Target, DNA polymerase III subunit chi from Pseudomonadota: MTEINFYVSSSTSNDAIYKLLPSLLERIVSQEHKVLIACNDEQEVNRLDKFLWECNAEKFIPHGTASQEHAEDQPILITNKDENLNLSDILICLSGKQVKDFSSYLKVIDIFEGSEEQKQAGRERWKDYKSKGYDLSYFTSENGKWMKKM

Starting binder: SEEKRERKRESIIELMIAVANSIIRYIRELEKAPPGSEEAKKLEMLIARHSRYLIYLYSKLMRV

This is the structural model for those sequences.
């Protein structure tokens, strides 16, 4: 059964969630899972791609984008499409991005910044997913750490 | 099947070639950048990260 984990940053800055991704992605790859990162548009794909190449050099984050050759072989694939090209078992949905069907993933990470707008939209997604019978968990960032709330 | 594994090996090799070509492009840009500049530091970081990815792809290739 697919687990859906909501991750809400305590920060409202535009790039708050980008700074939280490198450690999560490094851990996932070390466990030999593949990840699909679903962005809202092509500009977000390009911004995240650049960020992950340029972030902290000691972190290992092998990745590519869906528009590049050999997307299907990437352990981490960034896309703005609703298509699981790299056959990942973990989906990360950025900032309210939705996909049509979560059932093929082992885990879905719904991650967004903590503005009131994003929080309200997140509450609506939570209600919808709960009504569909998904197994939900909720995390907030506190003092630089993710804390499970429910 | 052996045919499926061989296609996988070929795909990984093609990705390694693409990554190596990116490294070459960054090296050429680094040669044009002022020594010690922020541009040079960024290019050095990109070269290092793509080189680590190339090593990762090699290890993946060996396990096919």
């Amino acid at each position: 059964m697919t687990e859906i984990n909501f991750y809400v940053s305590s920060s409202t800055s535009n790039d708050a969630i980008y700074k939280l991704l490198p450690s999560l992605l490094e851990r996932i790859v070390s466990q030999e899972h593949k990840v699909l990162i679903a962005c809202n548009d092509e500009q977000e794909v390009n911004r995240l791609d650049k960020f992950l190449w340029e972030c902290n050099a000691e972190k290992f984050i092998p990745h590519g984008t869906a528009s590049q050759e050999h997307a299907e072989d990437q352990p981490i694939l960034i896309t703005n499409k609703d298509e699981n090209l790299n056959l990942s078992d973990i989906l990360i949905c950025l900032s309210g991005k939705q996909v049509k069907d979560f059932s093929s993933y082992l885990k879905v990470i719904d991650i967004f910044e903590g503005s009131e707008e994003q929080k309200q939209a997140g509450r609506e997604r939570w209600k919808d997913y709960k009504s569909k019978g998904y197994d939900l968990s909720y995390f907030t960032s506190e003092n630089g750490k993710w804390m499970k709330k429910m | 099947s052996e045919e499926k594994r061989e296609r996988k090996r070929e795909s990984i090799i093609e990705l390694m070639i693409a990554v190596a070509n990116s490294i070459i492009r960054y090296i050429r840009e680094l040669e044009k950048a002022p020594p010690g500049s922020e541009e040079a530091k960024k290019l050095e970081m990109l070269i290092a990260r793509h080189s680590r990815y190339l090593i990762y792809l090699y290890s993946k290739l060996m396990r096919v």

All structures and binding effects described here are computed, not measured.

## Variant 1

Q: What do Leu15Tyr and Arg49Tyr do to the starting binder?

A: Predicted binding is weaker, and no reliable complex emerges. Originally, Leu15 on helix 1 rests against target His70, while Arg49 on helix 2 hydrogen-bonds to the target backbone around Trp53. Tyrosine probably cannot reproduce those bonds, but either substitution could be responsible. The starting binder remains the working design.

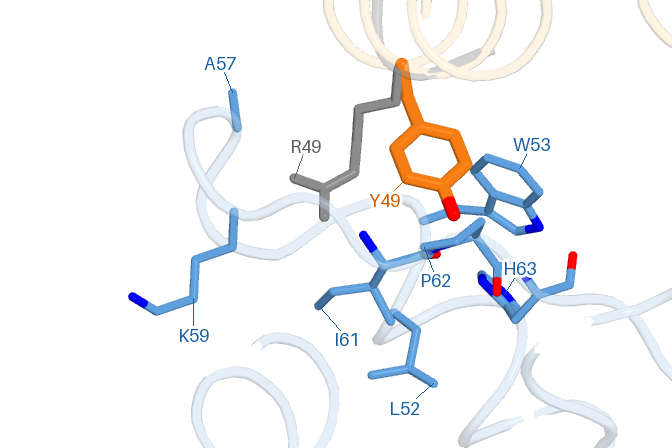
Arg49Tyr overlaid on the earlier pose near target Trp53 and Ala57, with the old side chain gray, the new one orange and target residues blue. In every panel, a dashed line is a polar contact in that particular model; the description keeps to bonds found in a majority of the models.

## Variant 2

Q: How does the binder fare with Leu46Asn and Arg52Met?

A: The pair is expected to hurt, leaving the placement uncertain. On helix 2, polar asparagine replaces a leucine lying against target Trp53, and methionine cannot make Arg52's hydrogen bonds to the backbone of target Ala57 and Glu58. Either loss might matter.

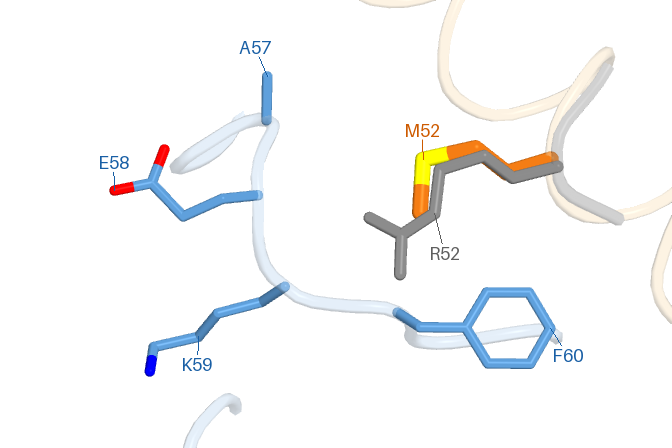
Arg52Met near target Ala57, Glu58 and Phe60.

## Variant 3

Q: What follows from Glu14Arg with Leu46Met?

A: The modelled interaction gets stronger, and this becomes the working design. Arg14 on helix 1 retains glutamate's contact with target His70 and adds a salt bridge to target Asp73, which binder Lys8 gives up. Met46 still meets target Trp53, and binder Leu15 gains contact with target Asp73 and Gln74. Reversing the charge near an acid plausibly helps, though neither substitution is tested alone.

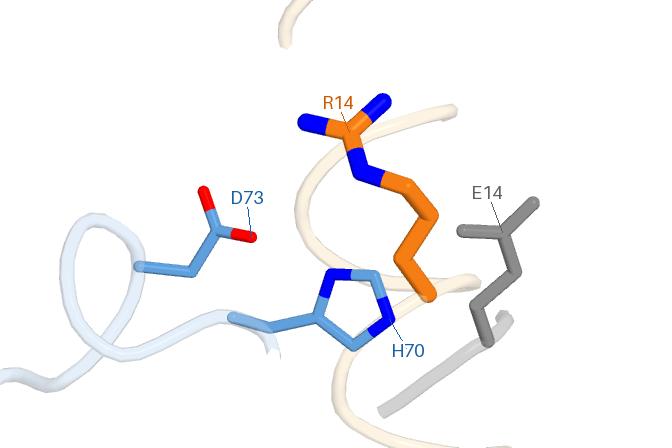
Glu14Arg with target His70 and Asp73.

## Variant 4

Q: What is the effect of Arg52Pro?

A: Predicted binding is much weaker, with no dependable pose. Arg52 lay against target Phe60 and hydrogen-bonded to the backbone of target Ala57. Proline lacks that reach and, with no backbone NH, probably distorts helix 2.

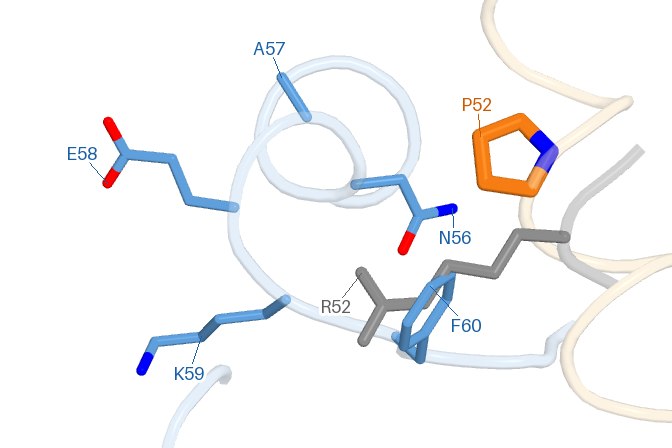
Arg52Pro near target Ala57 and Phe60.

## Variant 5

Q: How does Leu15Ile compare with the working design?

A: It is expected to be a far weaker binder, and its position on the target is unresolved. Leu15 fits against target Asp73 and Gln74. Isoleucine is equally large but branches nearer the backbone, suggesting that shape matters here as well as hydrophobicity.

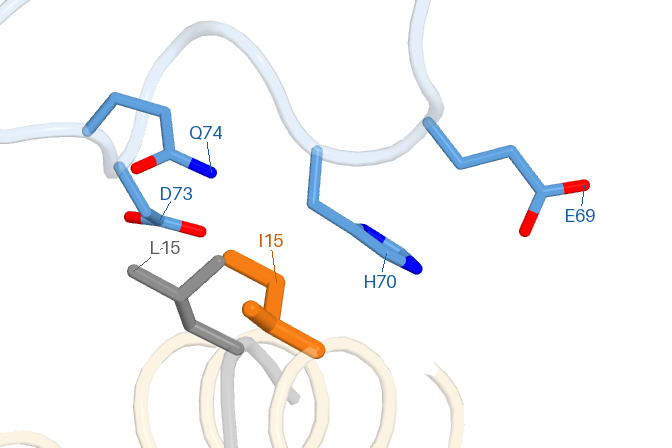
Leu15Ile near target Asp73 and Gln74.

## Variant 6

Q: What happens when Ser11Arg accompanies Met46Leu?

A: The modelled interaction gets weaker. On helix 1, Ser11's hydrogen bond to target Asp73 gives way to an Arg11 salt bridge, but binder Arg14 loses its own bridge to that acid, and Leu15 loses target Gln74. Leu46 still touches target Trp53. The arginines may compete, although the reversion at 46 could also contribute.

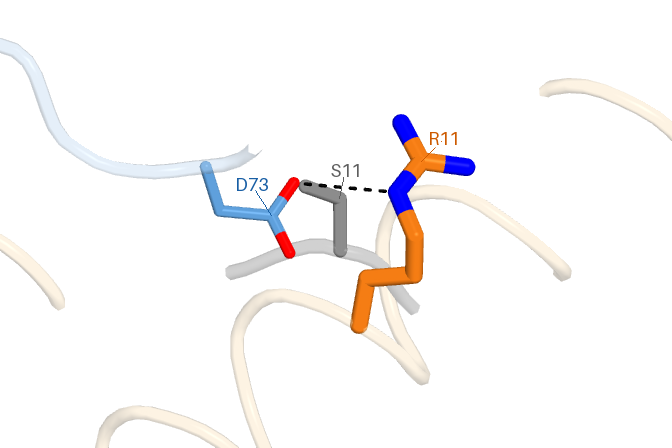
Ser11Arg with target Asp73.

## Variant 7

Q: What about Leu15Val together with Tyr53Asp?

A: These are expected to hurt badly, and no convincing complex forms. Valine shortens the side chain facing target Asp73 and Gln74. On helix 2, aspartate replaces a ring that contacted target Phe60 and Pro62 and hydrogen-bonded to target Gln74. A charge probably suits that nonpolar surface poorly, but the two effects cannot be separated.

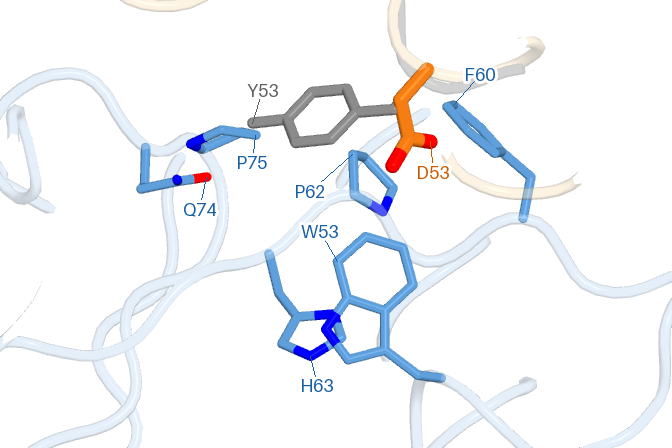
Tyr53Asp overlaid on the earlier pose near target Phe60, Pro62 and Gln74.

## Variant 8

Q: What does Arg49Ser do on its own?

A: Predicted binding is weaker. Serine preserves the contact and backbone hydrogen bond with target Trp53, but loses arginine's bond to the backbone of target Cys55 and its contact with target Ala57. Reaching this loop seems to take a long hydrogen-bond donor.

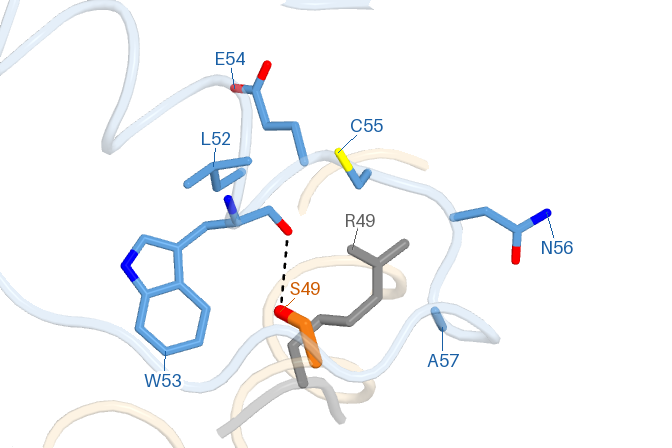
Arg49Ser with target Trp53, Cys55 and Ala57.

## Variant 9

Q: How do Leu15Arg and Arg49Tyr fare together?

A: The variant is expected to be a much weaker binder, with no trustworthy placement. It removes both leucine's fit against target Asp73 and Gln74 and arginine's bonds to the backbone of target Trp53 and Cys55. Both positions have proved sensitive individually, so both may contribute.

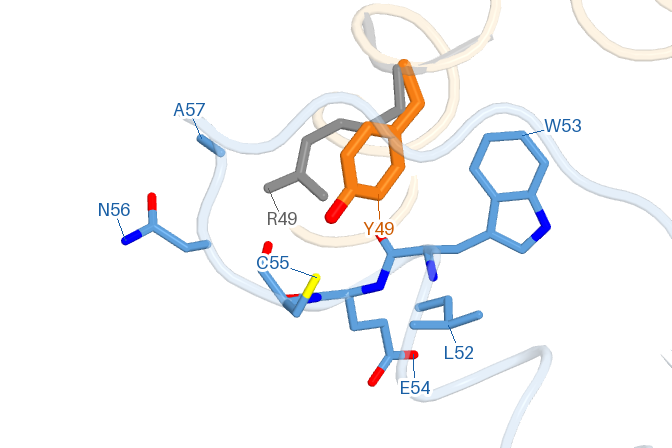
Arg49Tyr overlaid on the earlier pose near target Trp53, Cys55 and Ala57.

## Variant 10

Q: What comes of Ser11Lys?

A: The modelled interaction gets far weaker, and the pose becomes uncertain. Serine hydrogen-bonded to target Asp73. Lysine could in principle pair with that acid, but a long positive side chain may crowd binder Arg14, as Arg11 may have done.

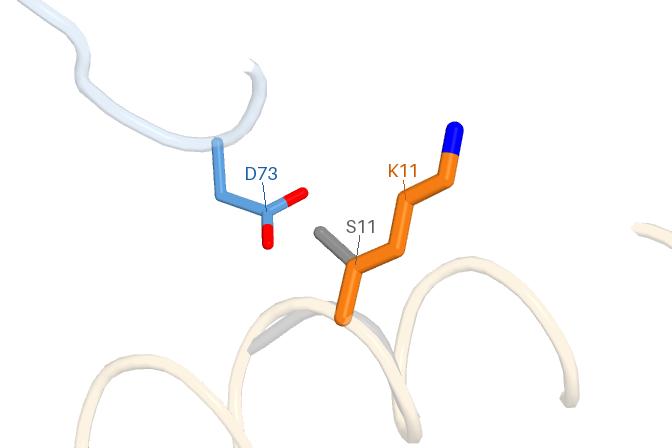
Ser11Lys overlaid on the earlier pose near target Asp73.

## Variant 11

Q: What results from His50Arg with Tyr56Thr?

A: Predicted binding is much weaker, without a credible pose. Helix 2 loses rings at both sites: His50 leaned on target Trp53, and Tyr56 on target Phe60 and Pro62. Flexible arginine and small threonine may cover these surfaces poorly, though their separate effects are unknown.

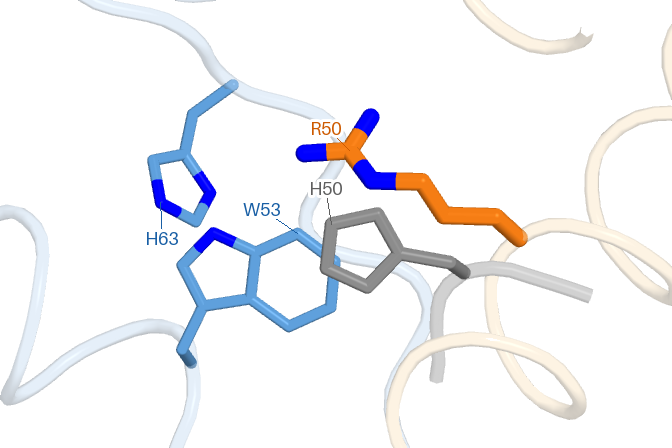
His50Arg near target Trp53 and His63.

## Variant 12

Q: How does the design respond to Arg52Gln and Tyr56Trp?

A: The modelled interaction gets much stronger, making this the working design. Gln52 stays against target Phe60 but drops arginine's bond to the target Ala57 backbone, which is evidently dispensable here. Trp56 keeps target Phe60 and Pro62 and extends to target Val29 and Pro75. Binder Ala18 also meets target Glu69. The larger ring plausibly covers more nonpolar surface, but the gain belongs to the pair.

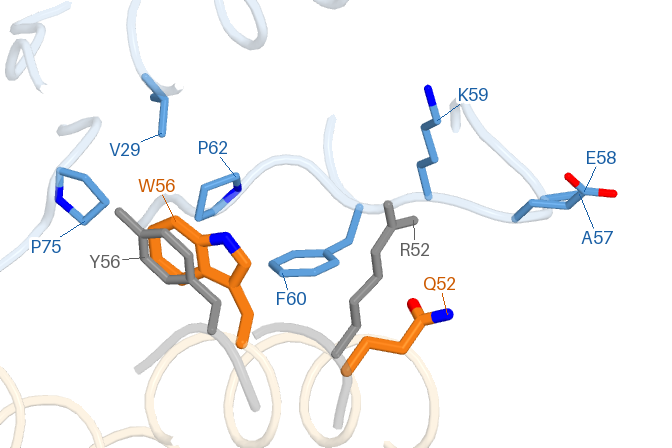
Tyr56Trp and Arg52Gln with target Val29, Phe60, Pro62 and Pro75.

## Variant 13

Q: What does Arg25Ala do?

A: It is expected to hurt greatly, and the binder no longer docks reliably. Arg25 on helix 1 had no persistent target contact, so the contacts do not explain this. Its charge might act at a distance on target Glu69 or support the binder's fold.

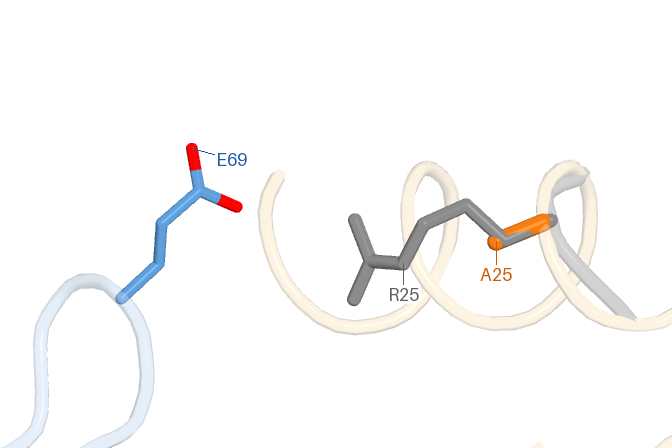
Arg25Ala overlaid on the earlier pose near target Glu69.

## Variant 14

Q: What is the outcome of Lys42Tyr?

A: Predicted binding is stronger, and the substitution joins the working design. Lys42 on helix 2 sat near the positive charge of target Lys50. Neutral tyrosine only grazes that residue, so relief of repulsion is the likely benefit. Elsewhere, binder Asn21 gains a hydrogen bond to target Glu69, Met45 meets target Trp53, and Arg49 switches a backbone bond from target Asn56 to Cys55.

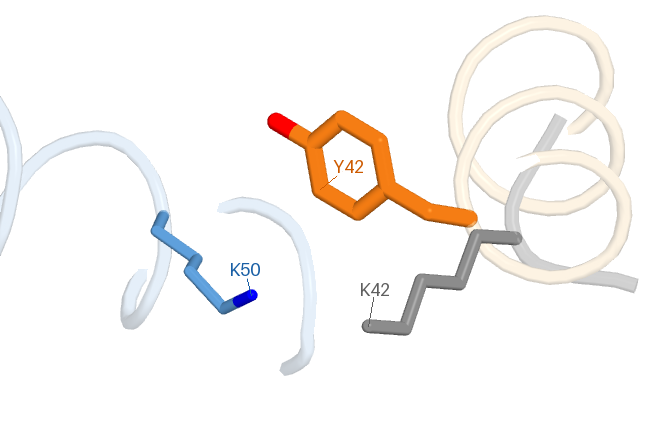
Lys42Tyr with target Lys50.

## Variant 15

Q: How do Arg25Lys and Pro34Glu compare?

A: Predicted binding is essentially unchanged, so the working design stays. Neither position 25 nor loop position 34 contacts the target consistently, before or after. Lysine's tolerance here, unlike alanine's, fits a role for charge or length at 25.

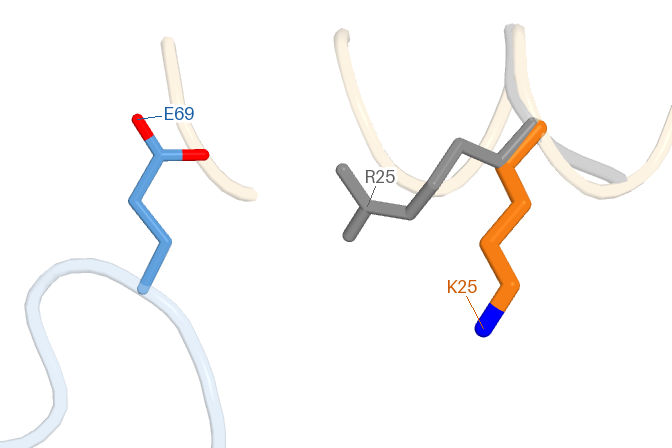
Arg25Lys near target Glu69.

## Variant 16

Q: What happens with Lys8Arg and Ser11His?

A: This is expected to be a weaker binder. Arg8 on helix 1, like lysine, only brushes target Glu32. His11 retains serine's hydrogen bond to target Asp73 and presses against that residue too. The contacts reveal no clear cause, though every variant with a larger residue at 11 has fared worse.

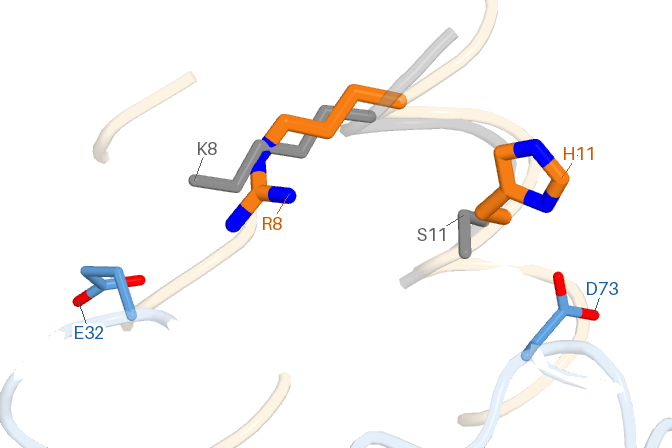
Ser11His and Lys8Arg with target Glu32 and Asp73.

## What the target wants

The best design is variant 14, carrying Glu14Arg, Lys42Tyr, Leu46Met, Arg52Gln and Tyr56Trp. It has a confidently modelled interface and is expected to be a far stronger binder than the start.

Its sequence: SEEKRERKRESIIRLMIAVANSIIRYIRELEKAPPGSEEAKYLEMMIARHSQYLIWLYSKLMRV

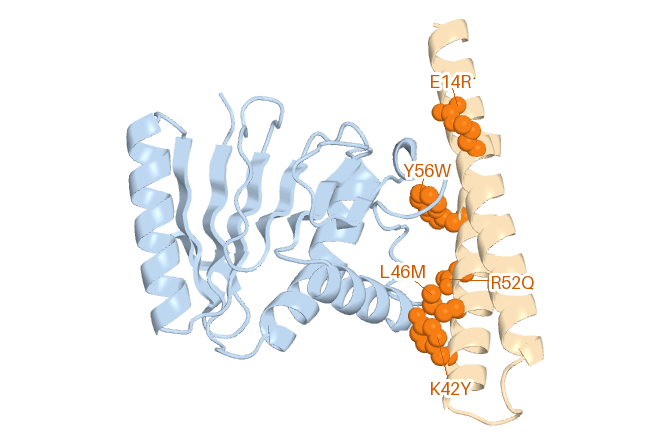
The final complex, with the target pale blue, the binder pale orange and side chains that differ from the start as orange spheres.

On helix 1, the predictions favor small, polar Ser11 and positive Arg14 facing target Asp73, with leucine at 15 against target Asp73 and Gln74. Binder Ala18 and Asn21 meet target Glu69, and position 25 appears to need a long, positive side chain despite lacking a lasting contact.

On helix 2, they favor Met45, Met46 and His50 around target Trp53, with Arg49 reaching the nearby target backbone. Target Phe60 and Pro62 suit aromatic rings at binder positions 53 and 56, with Gln52 alongside. These are the contacts Trp56 retains in the final model.

The predictions argue against bulk at binder position 11, branching near the backbone at 15, alanine at 25, a short side chain at 49 and proline at 52. They also favor neutral tyrosine over lysine at 42, where a positive charge faces target Lys50.